# Side-chain swaps in a minibinder against an XRE family regulator

The target is an XRE family transcriptional regulator from Eubacteriales.

Target sequence: MAKVTGEKRDSLSKVEKGLGVKELKFRLSFGAEDMHYPGEMISGCKLMEKCIDCCTEMCNIRDNGDGGLIVHTEADIVDSVHMLDAVEIICWSIKDGSRSRVYGYEMYKTSEYDQKTDRSEVFDEPVLAVKGTVVFVVDDPQ

Starting minibinder: MKDYNLPKEAQDEYDKRLEELLKETGESIENIEIYTKLAVKVMNSIADDFGVKLKDVHAYVYNLN

Predicted complex (target, then binder):
């Protein structure tokens, strides 16, 4: 029987291809391999990496497999994320130049893991953890 | 290593409960708030009913090492 599951490490919305695609979402969590600090905190660099991975996939979808070259990014890391927290990453198209793509990205915590109880709790509303932008340059513009 | 420390029966029961709950409610996994509520409810129930650690259920669900 085929396994039915609603979540993956990088969950994707249904997407078509081409520059008409304006938004993409990833759903993921973090395991022991992602920890770098006592207290099971996930580094801000790892959070940004996952956000940019979503934007890179957006670029691949929109530019026929051309992930482009990152030339700029900036982010505010406004809340901590810990091992076994669940997140959703949302990225969206801000601006298309002839050879440039500007994307926004946000990461939201959707549930948090409580190590003392070994249980997860769902936030009443998703909690913003990362907000930023990235600029790609593409070699073979559409 | 892809060795989930979760009995196969618990893995199967998670998949079954989530699928049944989605059918009963008519909800879509595309809505993150709804999906998260259902997934966390089922994961917690599996941990309770099978006497296993939630972290082991979570590792199965998110395919963690």
């Amino acid at each position: 029987m085929a396994k039915v599951t609603g979540e993956k490490r990088d969950s994707l919305s249904k997407v078509e291809k081409g520059l008409g695609v304006k938004e993409l979402k990833f759903r993921l969590s973090f395991g022991a391999e992602d920890m770098h600090y006592p207290g099971e905190m996930i580094s801000g660099c790892k959070l940004m990496e996952k956000c940019i991975d979503c934007c890179t996939e957006m670029c691949n979808i929109r530019d026929n497999g051309d992930g482009g070259l990152i030339v700029h990014t900036e982010a505010d890391i406004v809340d901590s994320v810990h091992m076994l927290d669940a997140v959703e990453i949302i990225c969206w198209s801000i601006k298309d130049g002839s050879r440039s793509r500007v994307y926004g990205y946000e990461m939201y915590k959707t549930s948090e893991y409580d190590q003392k109880t070994d249980r997860s709790e769902v936030f009443d509303e998703p909690v913003l953890a990362v907000k930023g932008t990235v600029v790609f340059v593409v070699d073979d513009p559409q | 290593m892809k060795d989930y420390n979760l009995p196969k029966e618990a893995q199967d029961e998670y998949d079954k409960r989530l699928e049944e709950l989605l059918k009963e409610t008519g909800e879509s996994i595309e809505n993150i708030e709804i999906y998260t509520k259902l997934a966390v409810k089922v994961m917690n129930s599996i941990a309770d009913d099978f006497g296993v650690k939630l972290k082991d259920v979570h590792a199965y669900v998110y395919n963690l090492n």

Every structure and outcome here is computed, with effects judged by comparing predicted interfaces rather than by measurement.

## 1. Y62L

What happens when leucine replaces Tyr62 in the binder's third helix?

Result: The modelled interaction gets much weaker. Tyr62 rests against target Leu28 and Ser29, whereas the leucine variant cannot be placed reliably on the target. The broad, flat ring may provide support that a smaller, branched side chain cannot. The starting design remains the current lead.

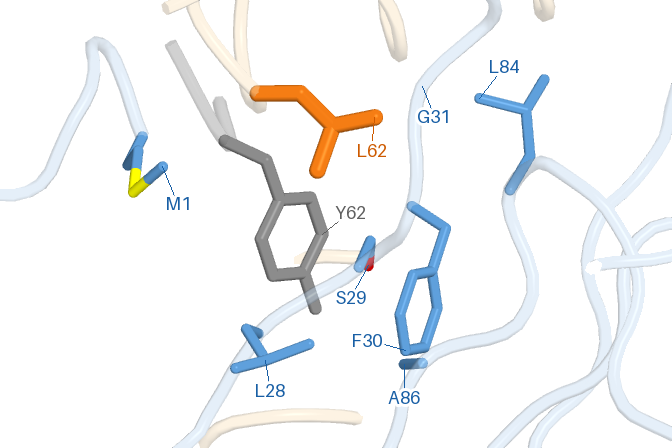
Y62L near target Leu28, Ser29 and Ala86, with the old side chain gray, the new one orange and target residues blue. The close-ups each come from a single predicted structure, whose polar contacts are dashed; only those that persist from model to model count as bonds in the text.

## 2. E33T

How does threonine fare in place of Glu33, in the binder's second helix?

Result: The swap is predicted to be strongly beneficial and is carried forward. Glu33 touches target Pro126, while Thr33 sits against Asp124. Binder Lys37 gains a salt bridge to that aspartate and Lys55 reaches target Tyr113, although binder Asn44 and Tyr60 lose contacts. Removing a negative charge near Asp124 plausibly makes the new charge pair easier to form.

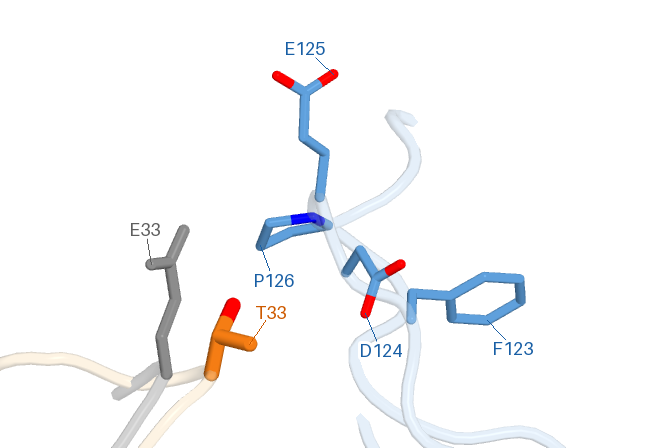
E33T beside target Asp124 and Pro126.

## 3. Y35Q

Does it matter if Tyr35, also in the second helix, becomes glutamine?

Result: The modelled interaction weakens sharply. Either residue only grazes target Arg27, yet binder Thr33 and Lys37 lose hold of target Asp124, and Lys55 leaves target Tyr113. The tyrosine may help position the binder's helices, since its direct contact explains little.

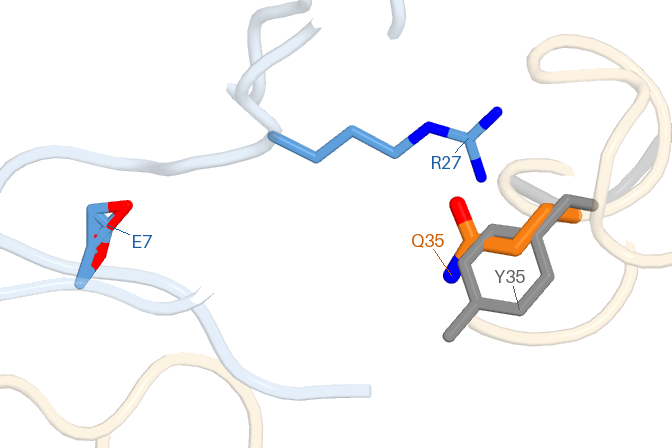
Y35Q with target Glu7 and Arg27.

## 4. Y62F

What if binder Tyr62 becomes phenylalanine, the same ring without its hydroxyl?

Result: This swap is predicted to be deleterious. Both rings lie against target Leu28, Ser29 and Ala86, so the contacts do not explain the decline. The current lead keeps tyrosine.

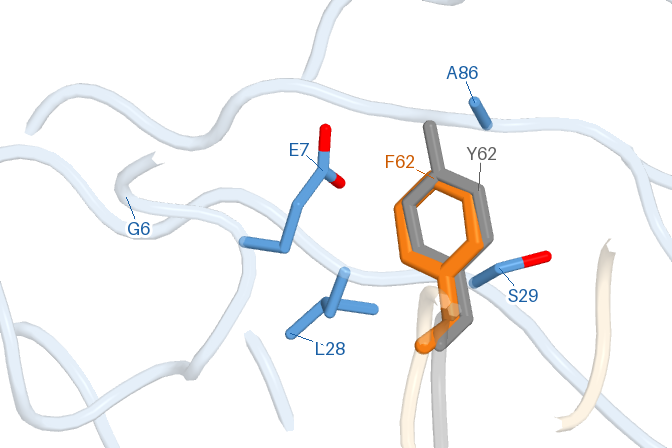
Y62F beside target Leu28, Ser29 and Ala86.

## 5. L64Q

How does glutamine compare with Leu64, in the binder's C-terminal loop?

Result: The modelled interaction becomes far weaker. Leu64 covers the target's Ser29, Phe30 and Gly31 loop, but glutamine finds no lasting partner. Binder Lys55 also loses its backbone hydrogen bond to target Asp118, and new contacts elsewhere do not compensate. A polar amide probably suits the surface around Phe30 less well than a hydrophobic side chain.

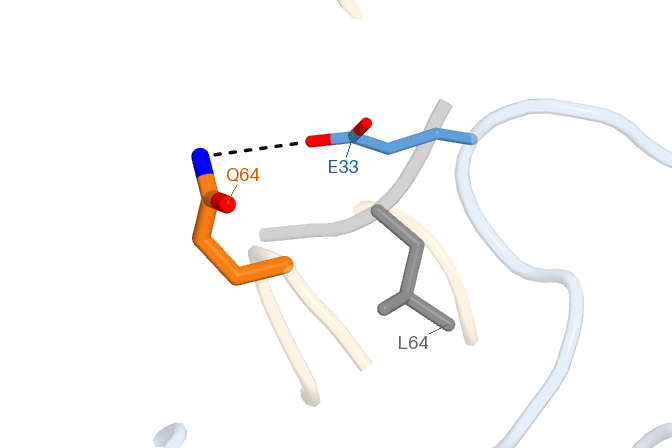
L64Q near target Glu33, with the old binder laid onto the new pose.

## 6. Y4E

What does glutamate do in place of Tyr4, in the binder's N-terminal loop?

Result: The prediction is a weaker interaction. Neither residue touches the target consistently, though binder Asn65 loses its hydrogen bond to target Glu33. The effect may be indirect, and the contacts leave its cause unclear.

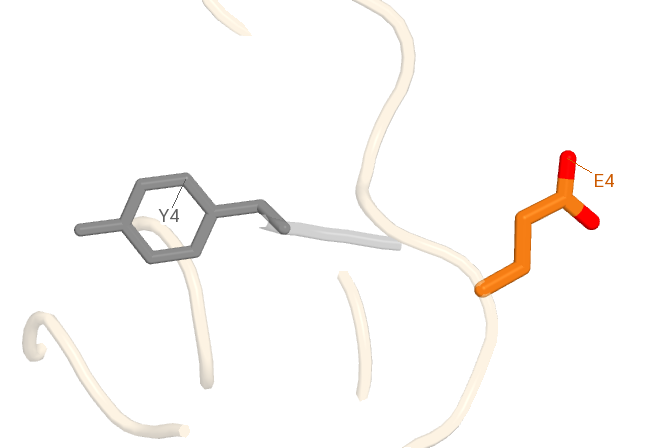
Y4E with the old binder laid onto the new pose and no target residue near enough to draw.

## 7. I32Y

What follows when Ile32, in the binder's second helix, grows into tyrosine?

Result: The swap is predicted to be strongly deleterious. Isoleucine nestles against the target strand residues Arg27, Glu88 and Thr110. Tyrosine keeps these and adds Val87, but binder Thr33 and Lys37 separate from target Asp124, and His58 no longer leans on target Ser29. The bulky ring may keep the rest of the binder from settling.

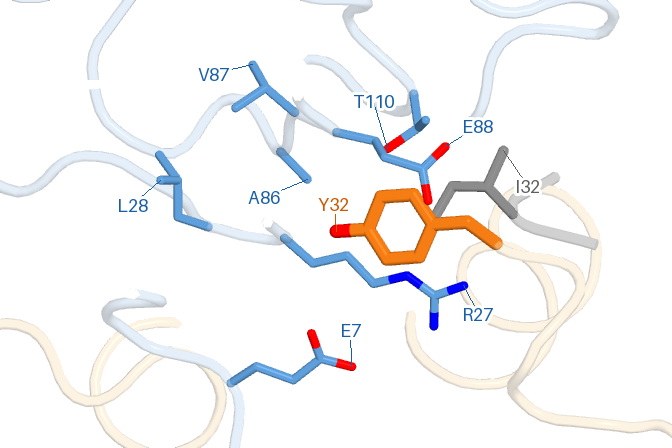
I32Y among target Arg27, Val87, Glu88 and Thr110.

## 8. L54A

And if Leu54, in the binder's third helix, is trimmed to alanine?

Result: The modelled interaction gets stronger, and the current lead now carries E33T+L54A. Alanine gives up leucine's contact with target Arg119 but still touches Asp118 and keeps the backbone hydrogen bond to it. Binder Asn44 now meets Arg119, and Lys55 reaches target Leu84. A small side chain may let its neighbours approach while the backbone does the anchoring.

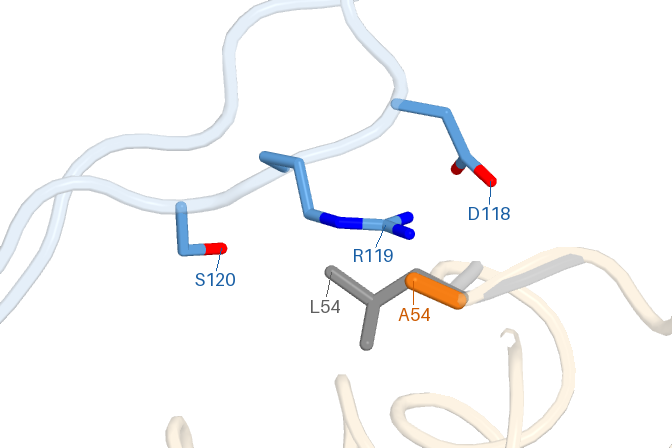
L54A beside target Asp118, Arg119 and Ser120.

## 9. Y62I

How does isoleucine fare in place of binder Tyr62?

Result: A much weaker interaction is predicted. Isoleucine retains target Ser29 but misses Leu28 and Ala86, and the binder sits differently. Its His58 loses Ser29, including the hydrogen bond, and its Lys55 leaves target Leu84. Hydrophobicity alone seems insufficient here without a ring's shape and reach.

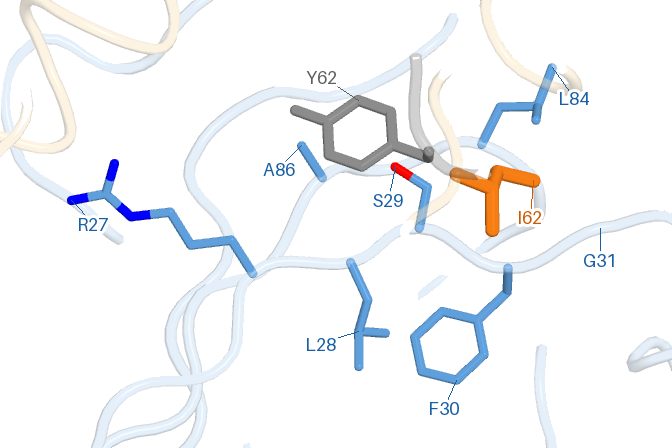
Y62I near target Leu28, Ser29, Leu84 and Ala86.

## 10. N44F

What happens when Asn44, in the binder's second helix, becomes phenylalanine?

Result: The modelled interaction falls off steeply. Asn44 lies against target Arg119, while the variant has no dependable placement from which to read contacts. A large nonpolar ring may crowd this polar stretch of the target.

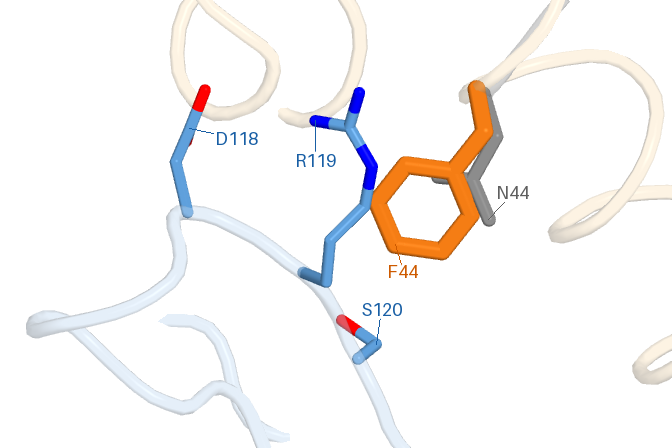
N44F near target Asp118, Arg119 and Ser120, with the variant laid onto the earlier design's pose.

## 11. I29W

What does tryptophan do at Ile29, in the loop before the binder's second helix?

Result: The swap is predicted to be neutral and is not kept. Both residues hydrogen-bond to target Arg27 through their backbone. Tryptophan adds contact with target Gly6 and Arg27, while binder Thr36 loses target Thr110. The backbone bond, which needs no particular side chain, may be what matters most.

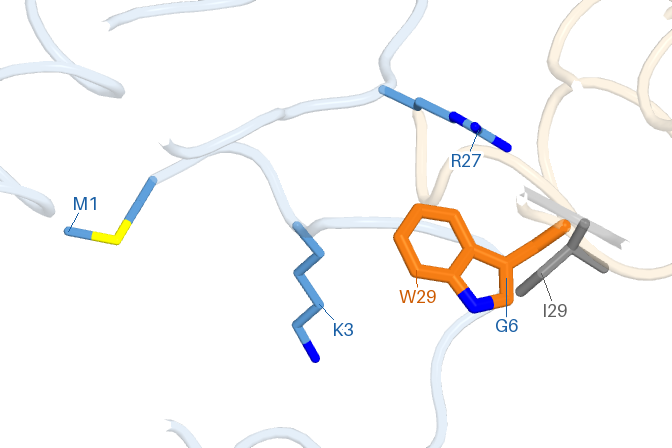
I29W beside target Gly6 and Arg27.

## 12. K53R

Does arginine differ from Lys53, in the loop before the binder's third helix?

Result: The modelled interaction strengthens, making E33T+L54A+K53R the current lead. Lysine rests against target Asp118, whereas arginine only brushes it. The binder repositions, however, and its N-terminal loop engages: Asp3 touches target Ala32, and Tyr4 meets target Gly31 and hydrogen-bonds to the Ala32 backbone. The gain plausibly comes from this new seating, though how arginine brings it about is unclear.

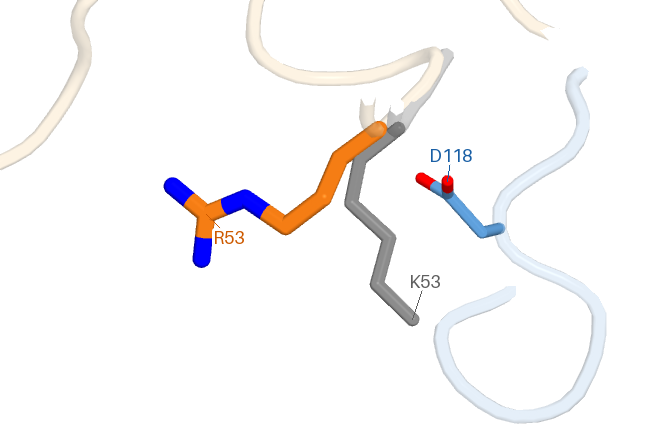
K53R beside target Asp118.

## 13. H58L

What if His58, in the binder's third helix, becomes leucine?

Result: The modelled interaction is essentially unchanged, so histidine stays. His58 touches target Ser29 and Leu84, hydrogen-bonding to the serine and to the leucine's backbone. Leu58 keeps only the nonpolar contact with Leu84. Binder Tyr62 gains target Arg27, while Tyr60 loses a hydrogen bond to target Arg9. Hydrophobic contact may offset the lost polar bonds.

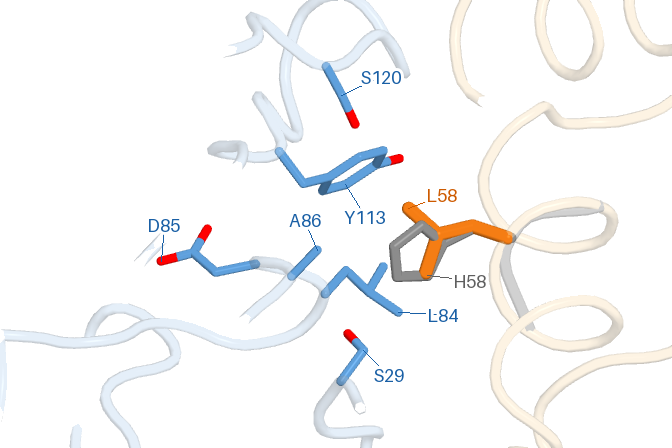
H58L near target Ser29 and Leu84.

## 14. Y62F

How does phenylalanine at binder position 62 fare in the current lead?

Result: Here it is predicted to be neutral and is not adopted. The ring still covers target Leu28, Ser29 and Ala86, although binder Tyr60 loses its bond to target Arg9. Taken with step 4, this suggests that the hydroxyl's value depends on the surrounding design.

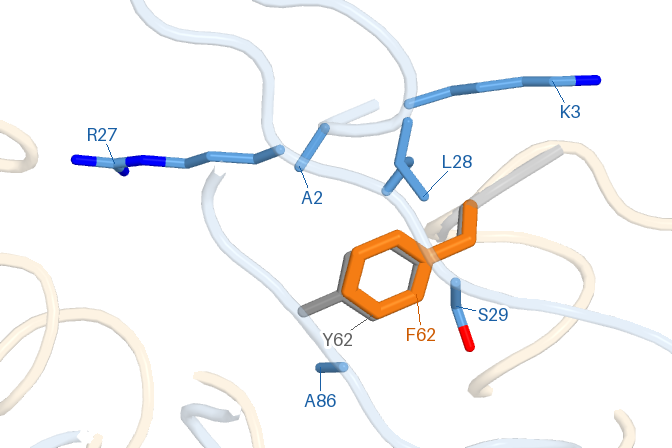
Y62F with target Arg27, Leu28, Ser29 and Ala86.

## 15. Y62L

And leucine in place of binder Tyr62, in this same lead?

Result: The modelled interaction is far weaker. Leucine reaches target Leu28 and Ser29 but not Ala86. Binder Glu30 loses its backbone bond to target Arg27, and Lys55 and His58 slip from target Leu84 and Ser29, respectively. As in steps 1 and 9, an aliphatic side chain seems unable to stand in for the ring.

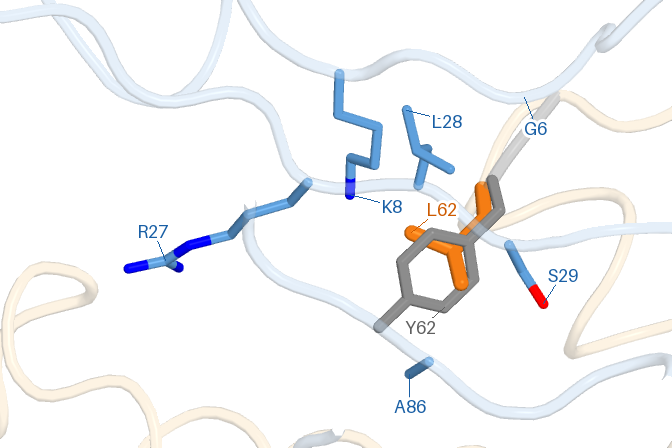
Y62L beside target Leu28, Ser29 and Ala86.

## 16. Y4H

What happens when histidine replaces binder Tyr4?

Result: The swap is predicted to be deleterious. Tyr4 now lies against target Gly31 and Leu84 and bonds to the Ala32 backbone, but histidine holds none of these. Binder Asp3 also leaves Ala32, and Tyr60 loses its bond to target Arg9. Tyrosine may help organize this loop, which would also fit step 6, where it mattered without a steady contact.

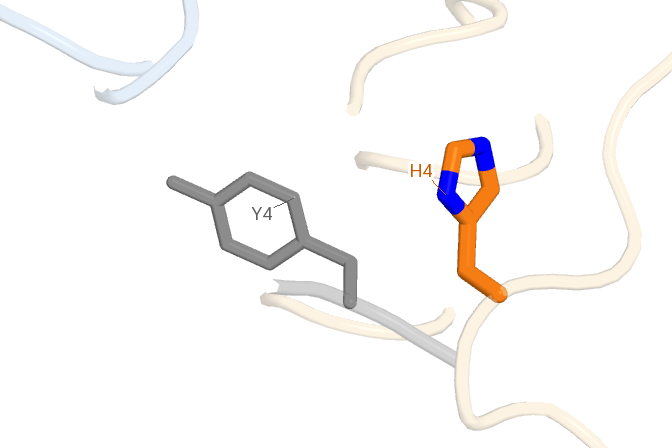
Y4H with the old binder laid onto the new pose and no target residue within drawing range.

## 17. D3Q

How does glutamine compare with Asp3, in the same binder loop?

Result: The predicted interaction stays about level, and the current lead stands. Either residue touches target Ala32, so the negative charge appears unnecessary. Binder Asn65 leaves target Glu33 and Tyr60 loses its bond to target Arg9, with little net cost.

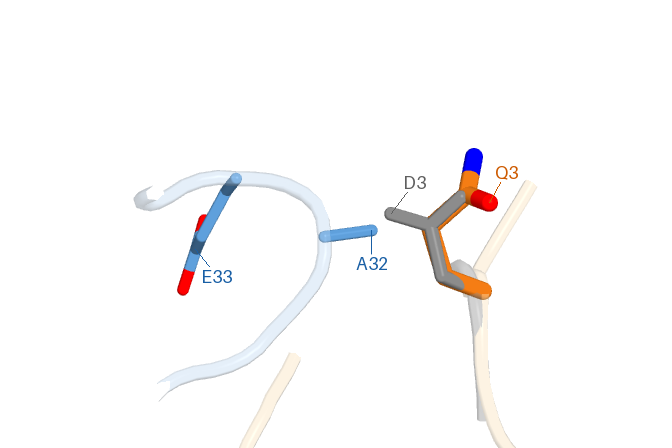
D3Q beside target Ala32 and Glu33.

## 18. I32D

What does aspartate do in place of binder Ile32?

Result: The modelled interaction gets weaker. Aspartate forms a salt bridge with target Arg27, but sits near the like-charged Glu88 and loses isoleucine's contact with Thr110. Binder Thr36 gains a hydrogen bond to Thr110, while Glu30 loses its backbone bond to Arg27. Repulsion and poorer packing probably outweigh the new charge pair.

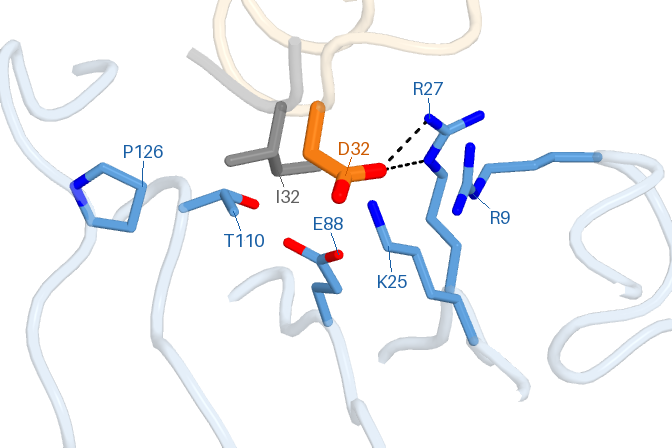
I32D among target Arg27, Glu88 and Thr110.

## What this target wants from a binder

The best design overall is E33T+L54A+K53R, with a confidently modelled interface and a predicted interaction far stronger than at the start.

Final sequence: MKDYNLPKEAQDEYDKRLEELLKETGESIENITIYTKLAVKVMNSIADDFGVRAKDVHAYVYNLN

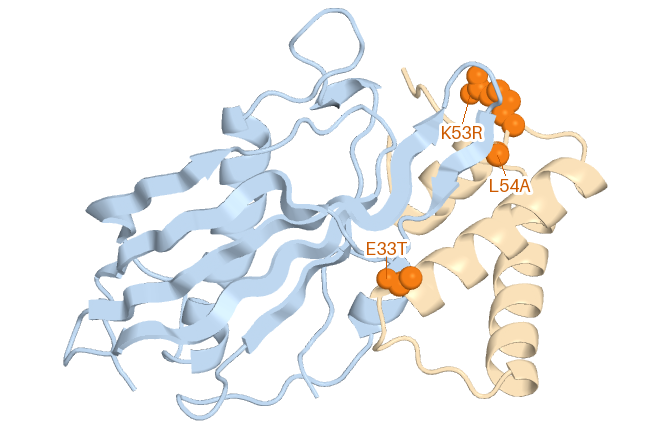
The final complex, with the target pale blue, the binder pale orange and side chains that differ from the start shown as orange spheres.

Around target Leu28 to Ala32, the predictions favor an aromatic ring at binder position 62, preferably tyrosine, along with hydrophobic Leu64 and the tyrosine at position 4. Against target Arg27, Glu88 and Thr110, they favor a medium-sized nonpolar residue such as Ile32, beside the backbone bonds from binder positions 29 and 30.

Near target Asp124, they favor small, uncharged Thr33, with binder Lys37 supplying the salt bridge. By target Asp118 and Arg119, they favor compact Ala54 and polar Asn44, with Arg53 apparently helping indirectly. Binder Tyr35 is worth keeping despite its faint contact, while positions 3, 29 and 58 each tolerate the swap tried.

The predictions argue against aliphatic residues at binder position 62, bulky rings at 32 or 44, glutamine at 35 or 64, glutamate or histidine at 4, and negative charge next to target Glu88 or Asp124.